# Mutating a nanobody against an alphaproteobacterial endonuclease

The target is an endonuclease from Alphaproteobacteria.

Target sequence: MRTFEPTVYILASRYRGALYTGVTSDLLARIHQHRCGTFDGYAKRRGIESLVWFERHDDIEIAIRREKTIKRWSRQWKFNTIEASNREWRDLAVDLGFSPL

Starting nanobody, numbered sequentially along the chain: QVQLVESGGGLVQAGGSLRLSCAASGFTSGGIYMGWYRQAPGKQRELVAAISGSGNTNYADFVKGRFTISRGNAKNTVYLQMNSLSVEDTAVYYCATVRLVVTPNGFDTYWGQGTQVTVSS

A model of the two together, with the target as the first chain:
């Protein structure tokens, strides 16, 4: 039986670098796909691979709307949001079991 | 209360096989990342293999196709089939799970007590 965890996430190339916003029902699988280039090769080619922020939701429709809202934010609002809980822009995928980049 | 119980460790000759099991209890729902980690004396704990709630797998480079992670029929059980074991695989093997929570960057991590795997030459 498959389980789903709707999640909005932000990837970064470096501290305050290029950003990629996405939504998924399986964050760990999606991060793996990004790092292998099998989901969105643009992000990987630009080095946008570090997981700097995520937000789980109980409802996929809410997560999709949240992702669209975040995509419209200025870079500074995205920076403020990331830094509210990840001031040092650590790669949070390491905390979820991935190897360091 | 979440509990993880490992089993299947033991002593095995080089070239042999072992199958580790991890049973998790205390979960109510949600996608569950489950994985196996190992720690040899004097070394840091390292990822061996992981499986996501949707069944996607991830393996450390040193596995080189020798180990296979899988879920049991009950979704709260994972297995690690270890083949072609060598002395370098000697370690305590830990089961772990990560559950995302509804907060920015929120997750909970749970660890088992570990099971010893010893590979003799």

All structures and binding effects described here are computed predictions, and none has been measured.

## CDR2 beside target D26

The first round pairs S54W with N56I, and predicted affinity is essentially unchanged. Binder S54 hydrogen-bonds to target D26, whereas the tryptophan lies against target R2, F4 and D26 without that bond. Binder N56 only grazes target D26 and A29, while the isoleucine rests on the helix carrying A29 and H32. The added packing may simply offset the lost hydrogen bond. The starting design remains the parent.

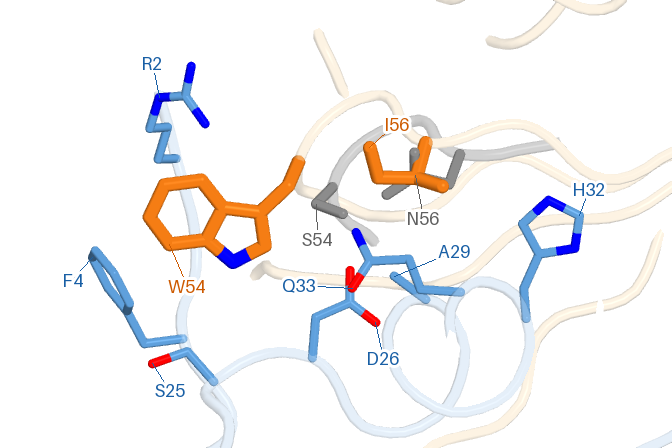
S54W and N56I near target R2, F4, D26, A29 and H32, with old side chains in gray, new ones in orange and target residues in blue. Only one of the repeated predictions is pictured each time, with dashes for its possible hydrogen bonds; the text goes by what most predictions agree on, which may be fewer bonds.

## CDR3 and Y33, around the target's strand edge and L96

Y33W and N105Y together are predicted to be severely damaging. In the parent, Y33 of CDR1 leans on target L28. N105 of CDR3 sits against target W53, F54 and L92, pairs its backbone with that of F54, and uses its side chain to hydrogen-bond to the F54 backbone and to target S85. The variant cannot be placed reliably, so its contacts are unknown, and neither mutation can be blamed alone.

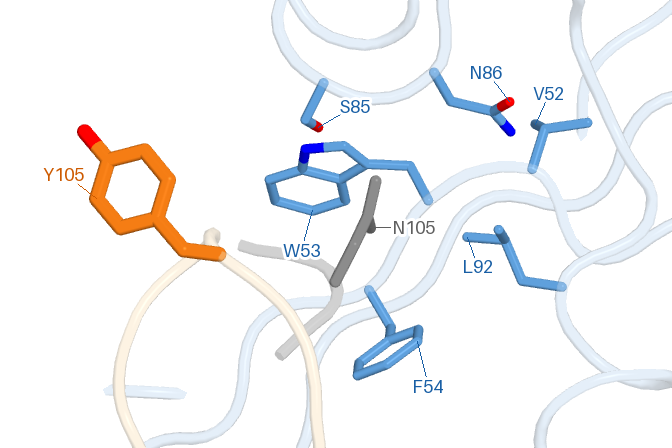
N105Y laid onto the parent's pose, among target W53, F54, S85 and L92.

With N105L alone, predicted affinity falls. Leucine is close to asparagine in size but has no amide to offer the backbone of target F54. No dependable pose emerges, but the comparison suggests that this site needs polar groups as well as a good fit.

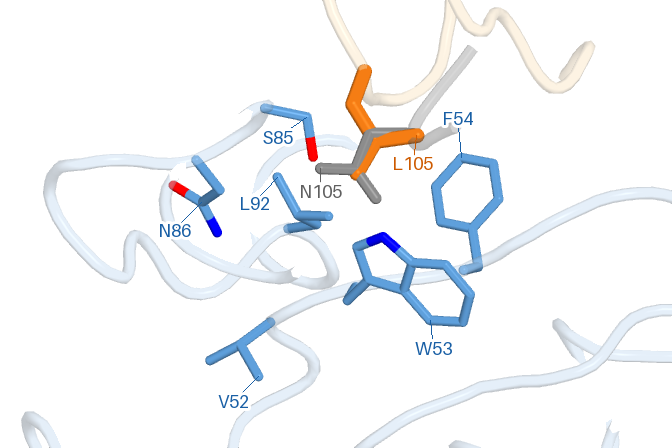
N105L beside target W53, F54, S85 and L92.

The next round tries V98W in CDR3, and predicted affinity is lower. The parent's valine makes a hydrophobic contact with target L96. An indole may be too large for that space, although the variant's placement is too uncertain to show a clash.

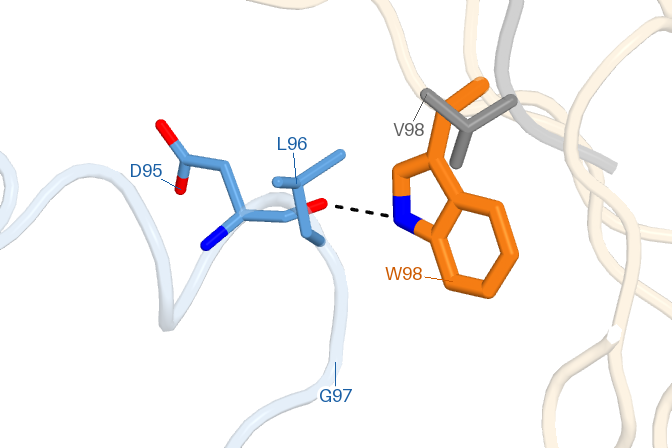
V98W next to target D95, L96 and G97.

Combining Y33I with N105G is predicted to be damaging. The binder gives up both the ring that meets target L28 and the amide that bonds to target F54, and glycine could also loosen the loop. Without a trustworthy model of the complex, or either mutation on its own, these possibilities stay entangled.

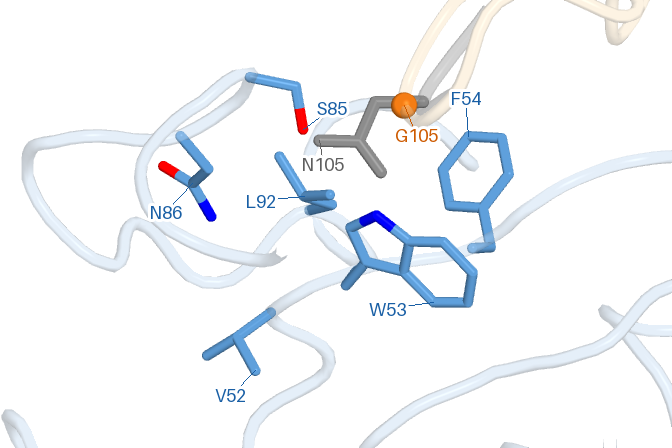
N105G with target W53, F54, S85 and L92.

Predicted affinity rises with V101L. Valine and leucine alike only brush target R56, so the local contacts do not explain the gain. Elsewhere, the backbone of binder T57 picks up a hydrogen bond to target H32, and binder N58 meets target F98, perhaps because the nanobody settles a little differently. The V101L variant becomes the parent.

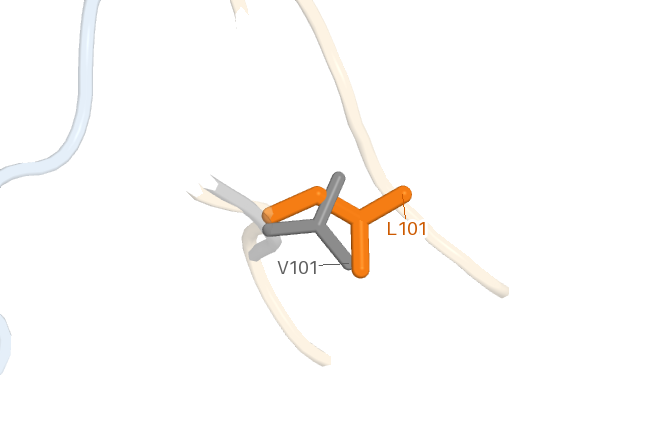
V101L, with no target residue near enough to be drawn.

On this new parent, N105W makes predicted affinity fall sharply. The asparagine is nestled among target W53, F54, S85 and L92 and still bonds to the F54 backbone. Tryptophan yields no reliable pose, plausibly because it is much bulkier and cannot reproduce the amide's bonding geometry.

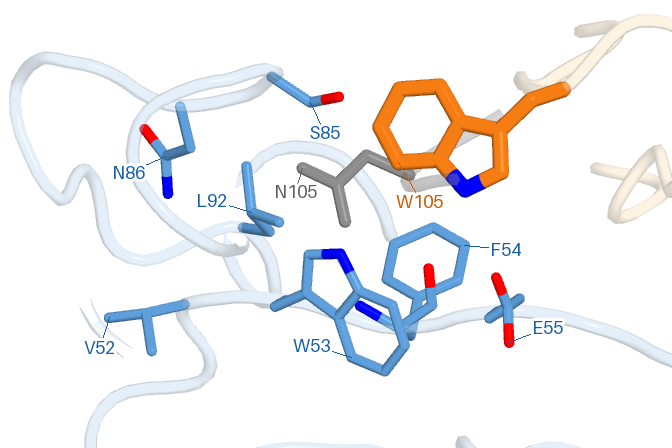
N105W superimposed on the parent's pose, near target W53, F54, S85 and L92.

V98G is predicted to be strongly damaging. Valine makes only glancing contact with target L96 in this parent, which hardly accounts for so large a loss, and the variant's binding mode is unresolved. Since both glycine and tryptophan fare badly, a compact, branched side chain may be needed to support the base of CDR3.

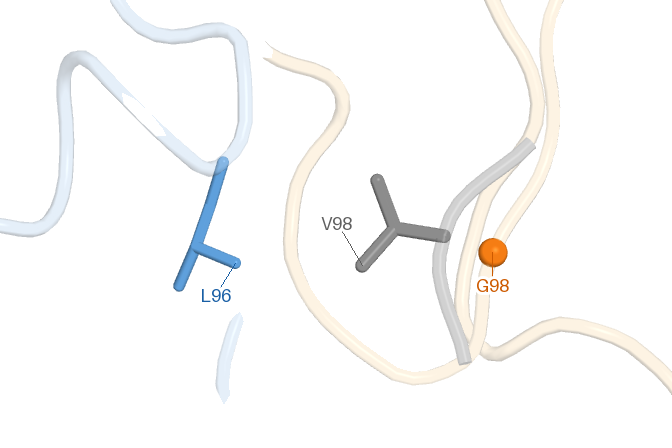
V98G laid onto the parent's pose, beside target L96.

Predicted affinity is also far lower with N105I, which leaves no credible pose to inspect. Like leucine, isoleucine cannot replace the side-chain bond to the backbone of target F54. Its branching close to the main chain might additionally disturb the pairing of loop and strand.

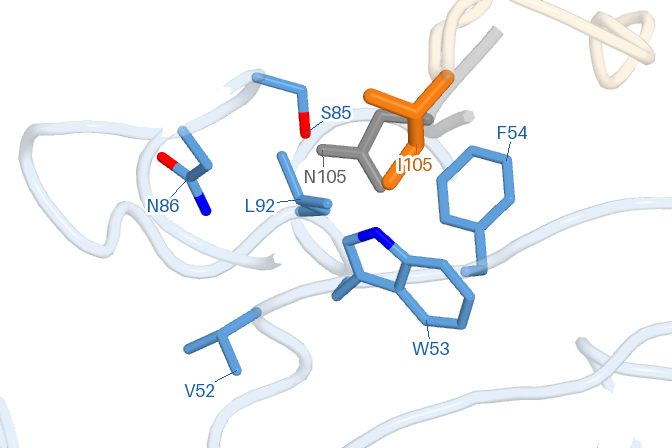
N105I among target W53, F54, S85 and L92.

## The loops around target L28, H32 and F98

The following round brings N56F and F107L, and predicted affinity is higher. Binder N56 touches target A29, while the phenylalanine extends along the helix to cover H32 too, giving a flat ring to a small alanine and an aromatic histidine. In CDR3, F107 lies against target D95 and L96, whereas leucine only skims these and target F54. Binder S52, T57 and N58 lose their respective contacts with target A29, H32 and F98. The new ring is a plausible source of the gain, but this round does not separate the mutations. Both are carried forward.

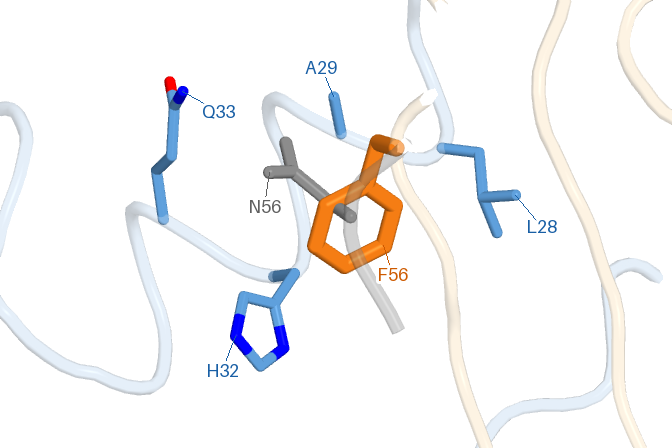
N56F beside target L28, A29, H32 and Q33.

With Y33L, predicted affinity falls. The tyrosine spans target L28 and L96 and hydrogen-bonds to the L96 backbone, and of those contacts leucine keeps only L28. New hydrogen bonds, from the leucine's backbone to target E5 and from binder N58 to the backbone of target G97, do not make up the difference. The tyrosine's reach and hydroxyl both seem useful here.

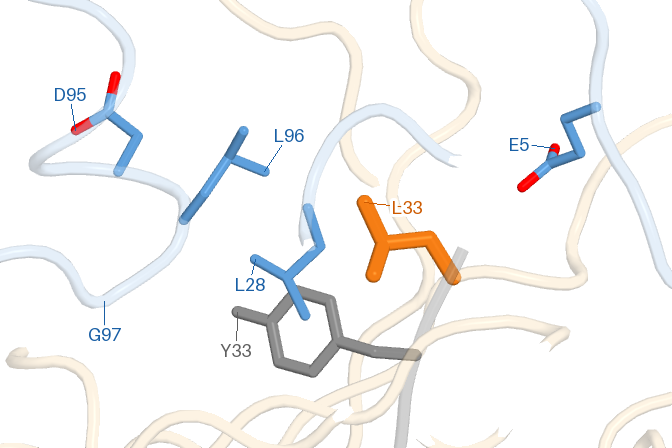
Y33L with target E5, L28, L96 and G97.

F56W together with N105I is predicted to be very damaging. The parent has binder F56 on target A29 and H32 and binder N105 bonded to target F54, but the variant cannot be positioned with any certainty. N105I already causes a large loss alone, so we learn little about tryptophan at position 56.

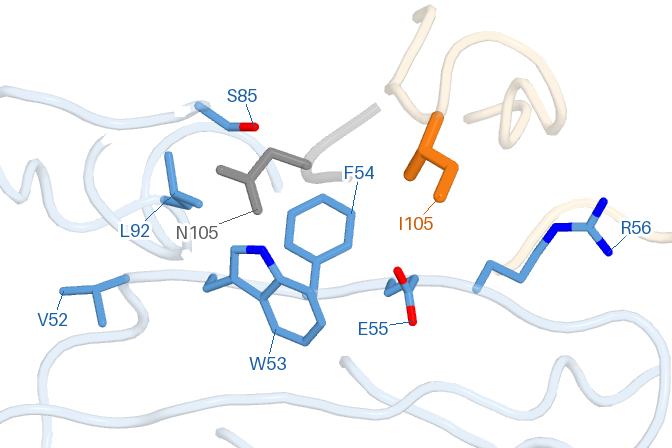
N105I overlaid on the parent's pose, near target W53, F54, S85 and L92.

N58K is predicted to be advantageous, and it joins the parent. The asparagine scarcely reaches target G97, while the longer lysine lies against target F98, probably using its methylene groups as a nonpolar surface. No salt bridge appears. Binder S54 also exchanges a backbone hydrogen bond to target D26 for one to the backbone of target T3, which may contribute.

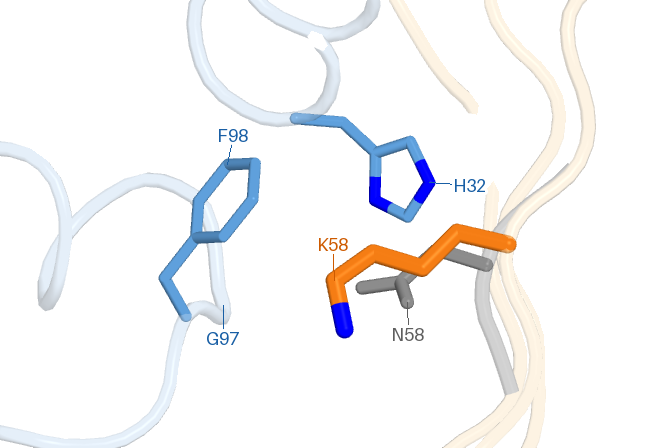
N58K near target H32, G97 and F98.

Predicted affinity is lower after F56I. The phenylalanine covers target L28, A29 and H32, and isoleucine keeps A29 and H32 but misses L28. Binder G53 and S54 also lose their backbone bonds to the target's R2–T3 segment, although S54 regains its backbone bond to target D26 and binder N105 gains packing against target F54. The ring may both cover the helix and help position CDR2.

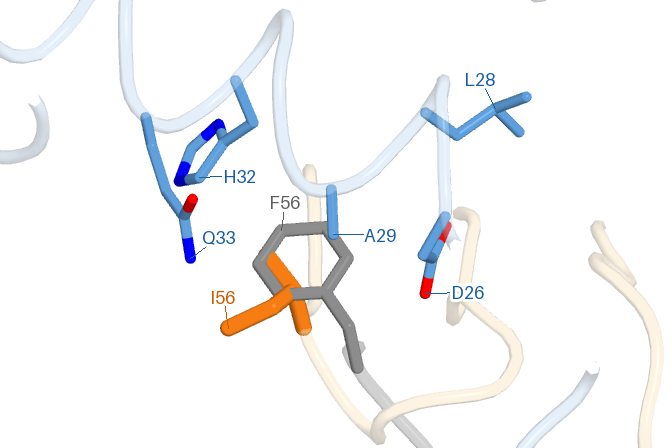
F56I against target L28, A29 and H32.

## The CDR3 tip and the base of CDR2

T103Q is predicted to be tolerated, with no clear gain or loss. The threonine is at the fringe of target F54, and the glutamine finds no consistent partner, though neighboring binder P104 now meets target W53. Position 103 seems to contribute little to the interface, and the parent keeps its threonine.

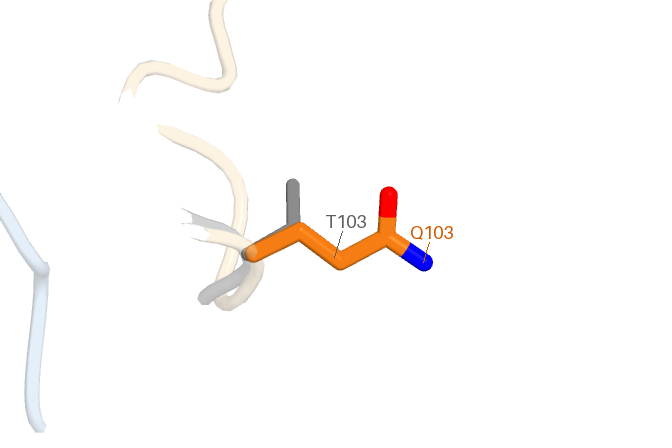
T103Q, with no target residue within drawing distance.

When Y33R and A50W are introduced together, predicted affinity falls. Arginine stays on target L28 and hydrogen-bonds to the backbone of target L96, but loses the tyrosine's packing against that leucine. Binder A50 hardly reaches target L28, whereas tryptophan contacts L28, G97 and F98. Binder S29, I32 and S54 gain contacts with target T3, L28 and D26, respectively, while the CDR2 backbone bonds to target R2 and T3 disappear. The larger side chains may shift the nanobody unfavorably, but their separate effects are unknown, and neither is kept.

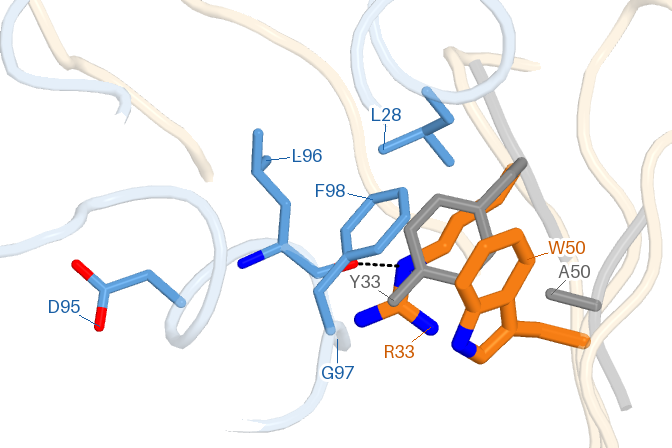
Y33R and A50W with target L28, L96, G97 and F98.

## CDR1, CDR2 and the target's N-terminus

With G31I, predicted affinity rises steeply. The glycine only just reaches target E5, while isoleucine lies against target M1. Binder F27 and M34 also close in on M1, and the backbone of binder G30 bonds to target E5. In exchange, binder S52 leaves target L28, and binder G53 and S54 lose backbone bonds to target T3 and R2, respectively. A hydrophobic cluster around the methionine probably outweighs those losses. G31I is carried forward.

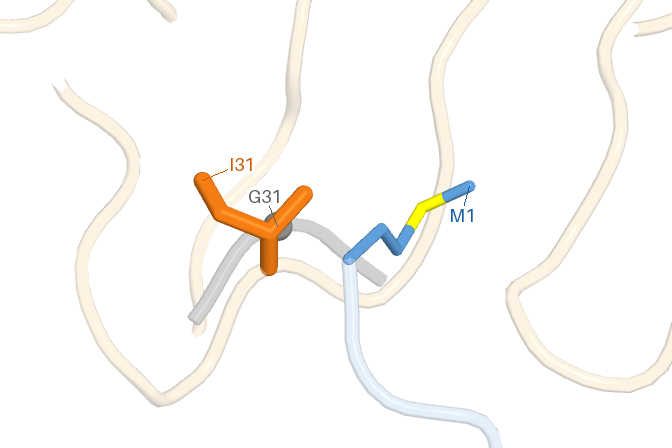
G31I next to target M1.

Repeating F56I on this parent makes predicted affinity far lower. Where phenylalanine spans target L28, A29 and H32, isoleucine now holds only A29. The effect spreads to CDR1: binder F27 leaves target M1, binder I32 moves from target E5 to L28, and binder Y33 loses its bond to the backbone of target L96. This supports the idea that the ring helps seat more than its own loop, and F56 stays.

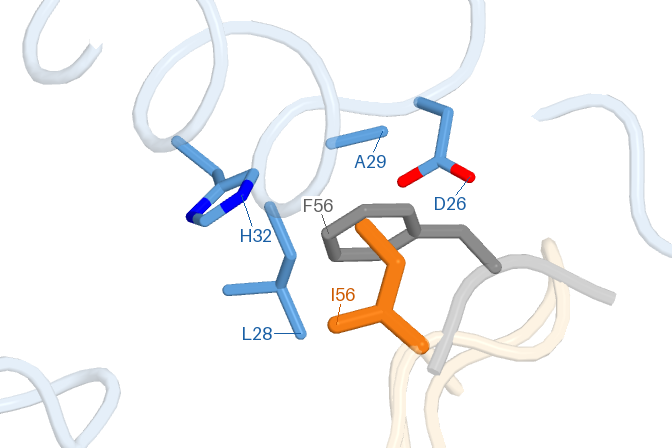
F56I with target D26, L28, A29 and H32.

## The interface as a whole

The best design carries G31I, N56F, N58K, V101L and F107L. Its predicted affinity is far higher than that of the start, and its interface is modelled with confidence.

Final sequence: QVQLVESGGGLVQAGGSLRLSCAASGFTSGIIYMGWYRQAPGKQRELVAAISGSGFTKYADFVKGRFTISRGNAKNTVYLQMNSLSVEDTAVYYCATVRLLVTPNGLDTYWGQGTQVTVSS

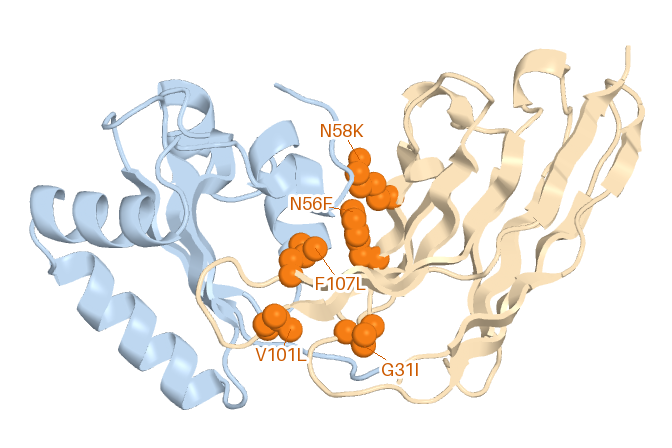
The whole final complex, with the target in pale blue, the binder in pale orange and side chains that differ from the start as orange spheres.

The predictions favor a binder that combines a polar anchor with several patches of nonpolar packing. The anchor is binder N105, whose backbone and amide both bond to the target strand at F54. Leucine, isoleucine and tryptophan each lower predicted affinity there, despite the hydrophobic neighbors.

For packing, the predictions favor an aliphatic side chain at binder position 31 against target M1, and phenylalanine at 56 across target L28, A29 and H32. They also favor tyrosine at 33 between target L28 and L96, and the long chain of lysine at 58 beside target F98. The M1 patch deserves some caution, since a chain terminus is often mobile and this sequence may be only one domain of the protein.

Within CDR3, valine is preferred at 98 and leucine at 101, possibly for their effects on loop shape, while L107 is never tested alone. Binder S52 and S54 hydrogen-bond to target D26, and binder L100 lies among target L27, F54 and R56, but no round isolates their contributions.

The changes to avoid, according to these predictions, are removing the amide at binder position 105, making 98 much larger or smaller, and trading the rings at 33 or 56 for shorter aliphatic side chains.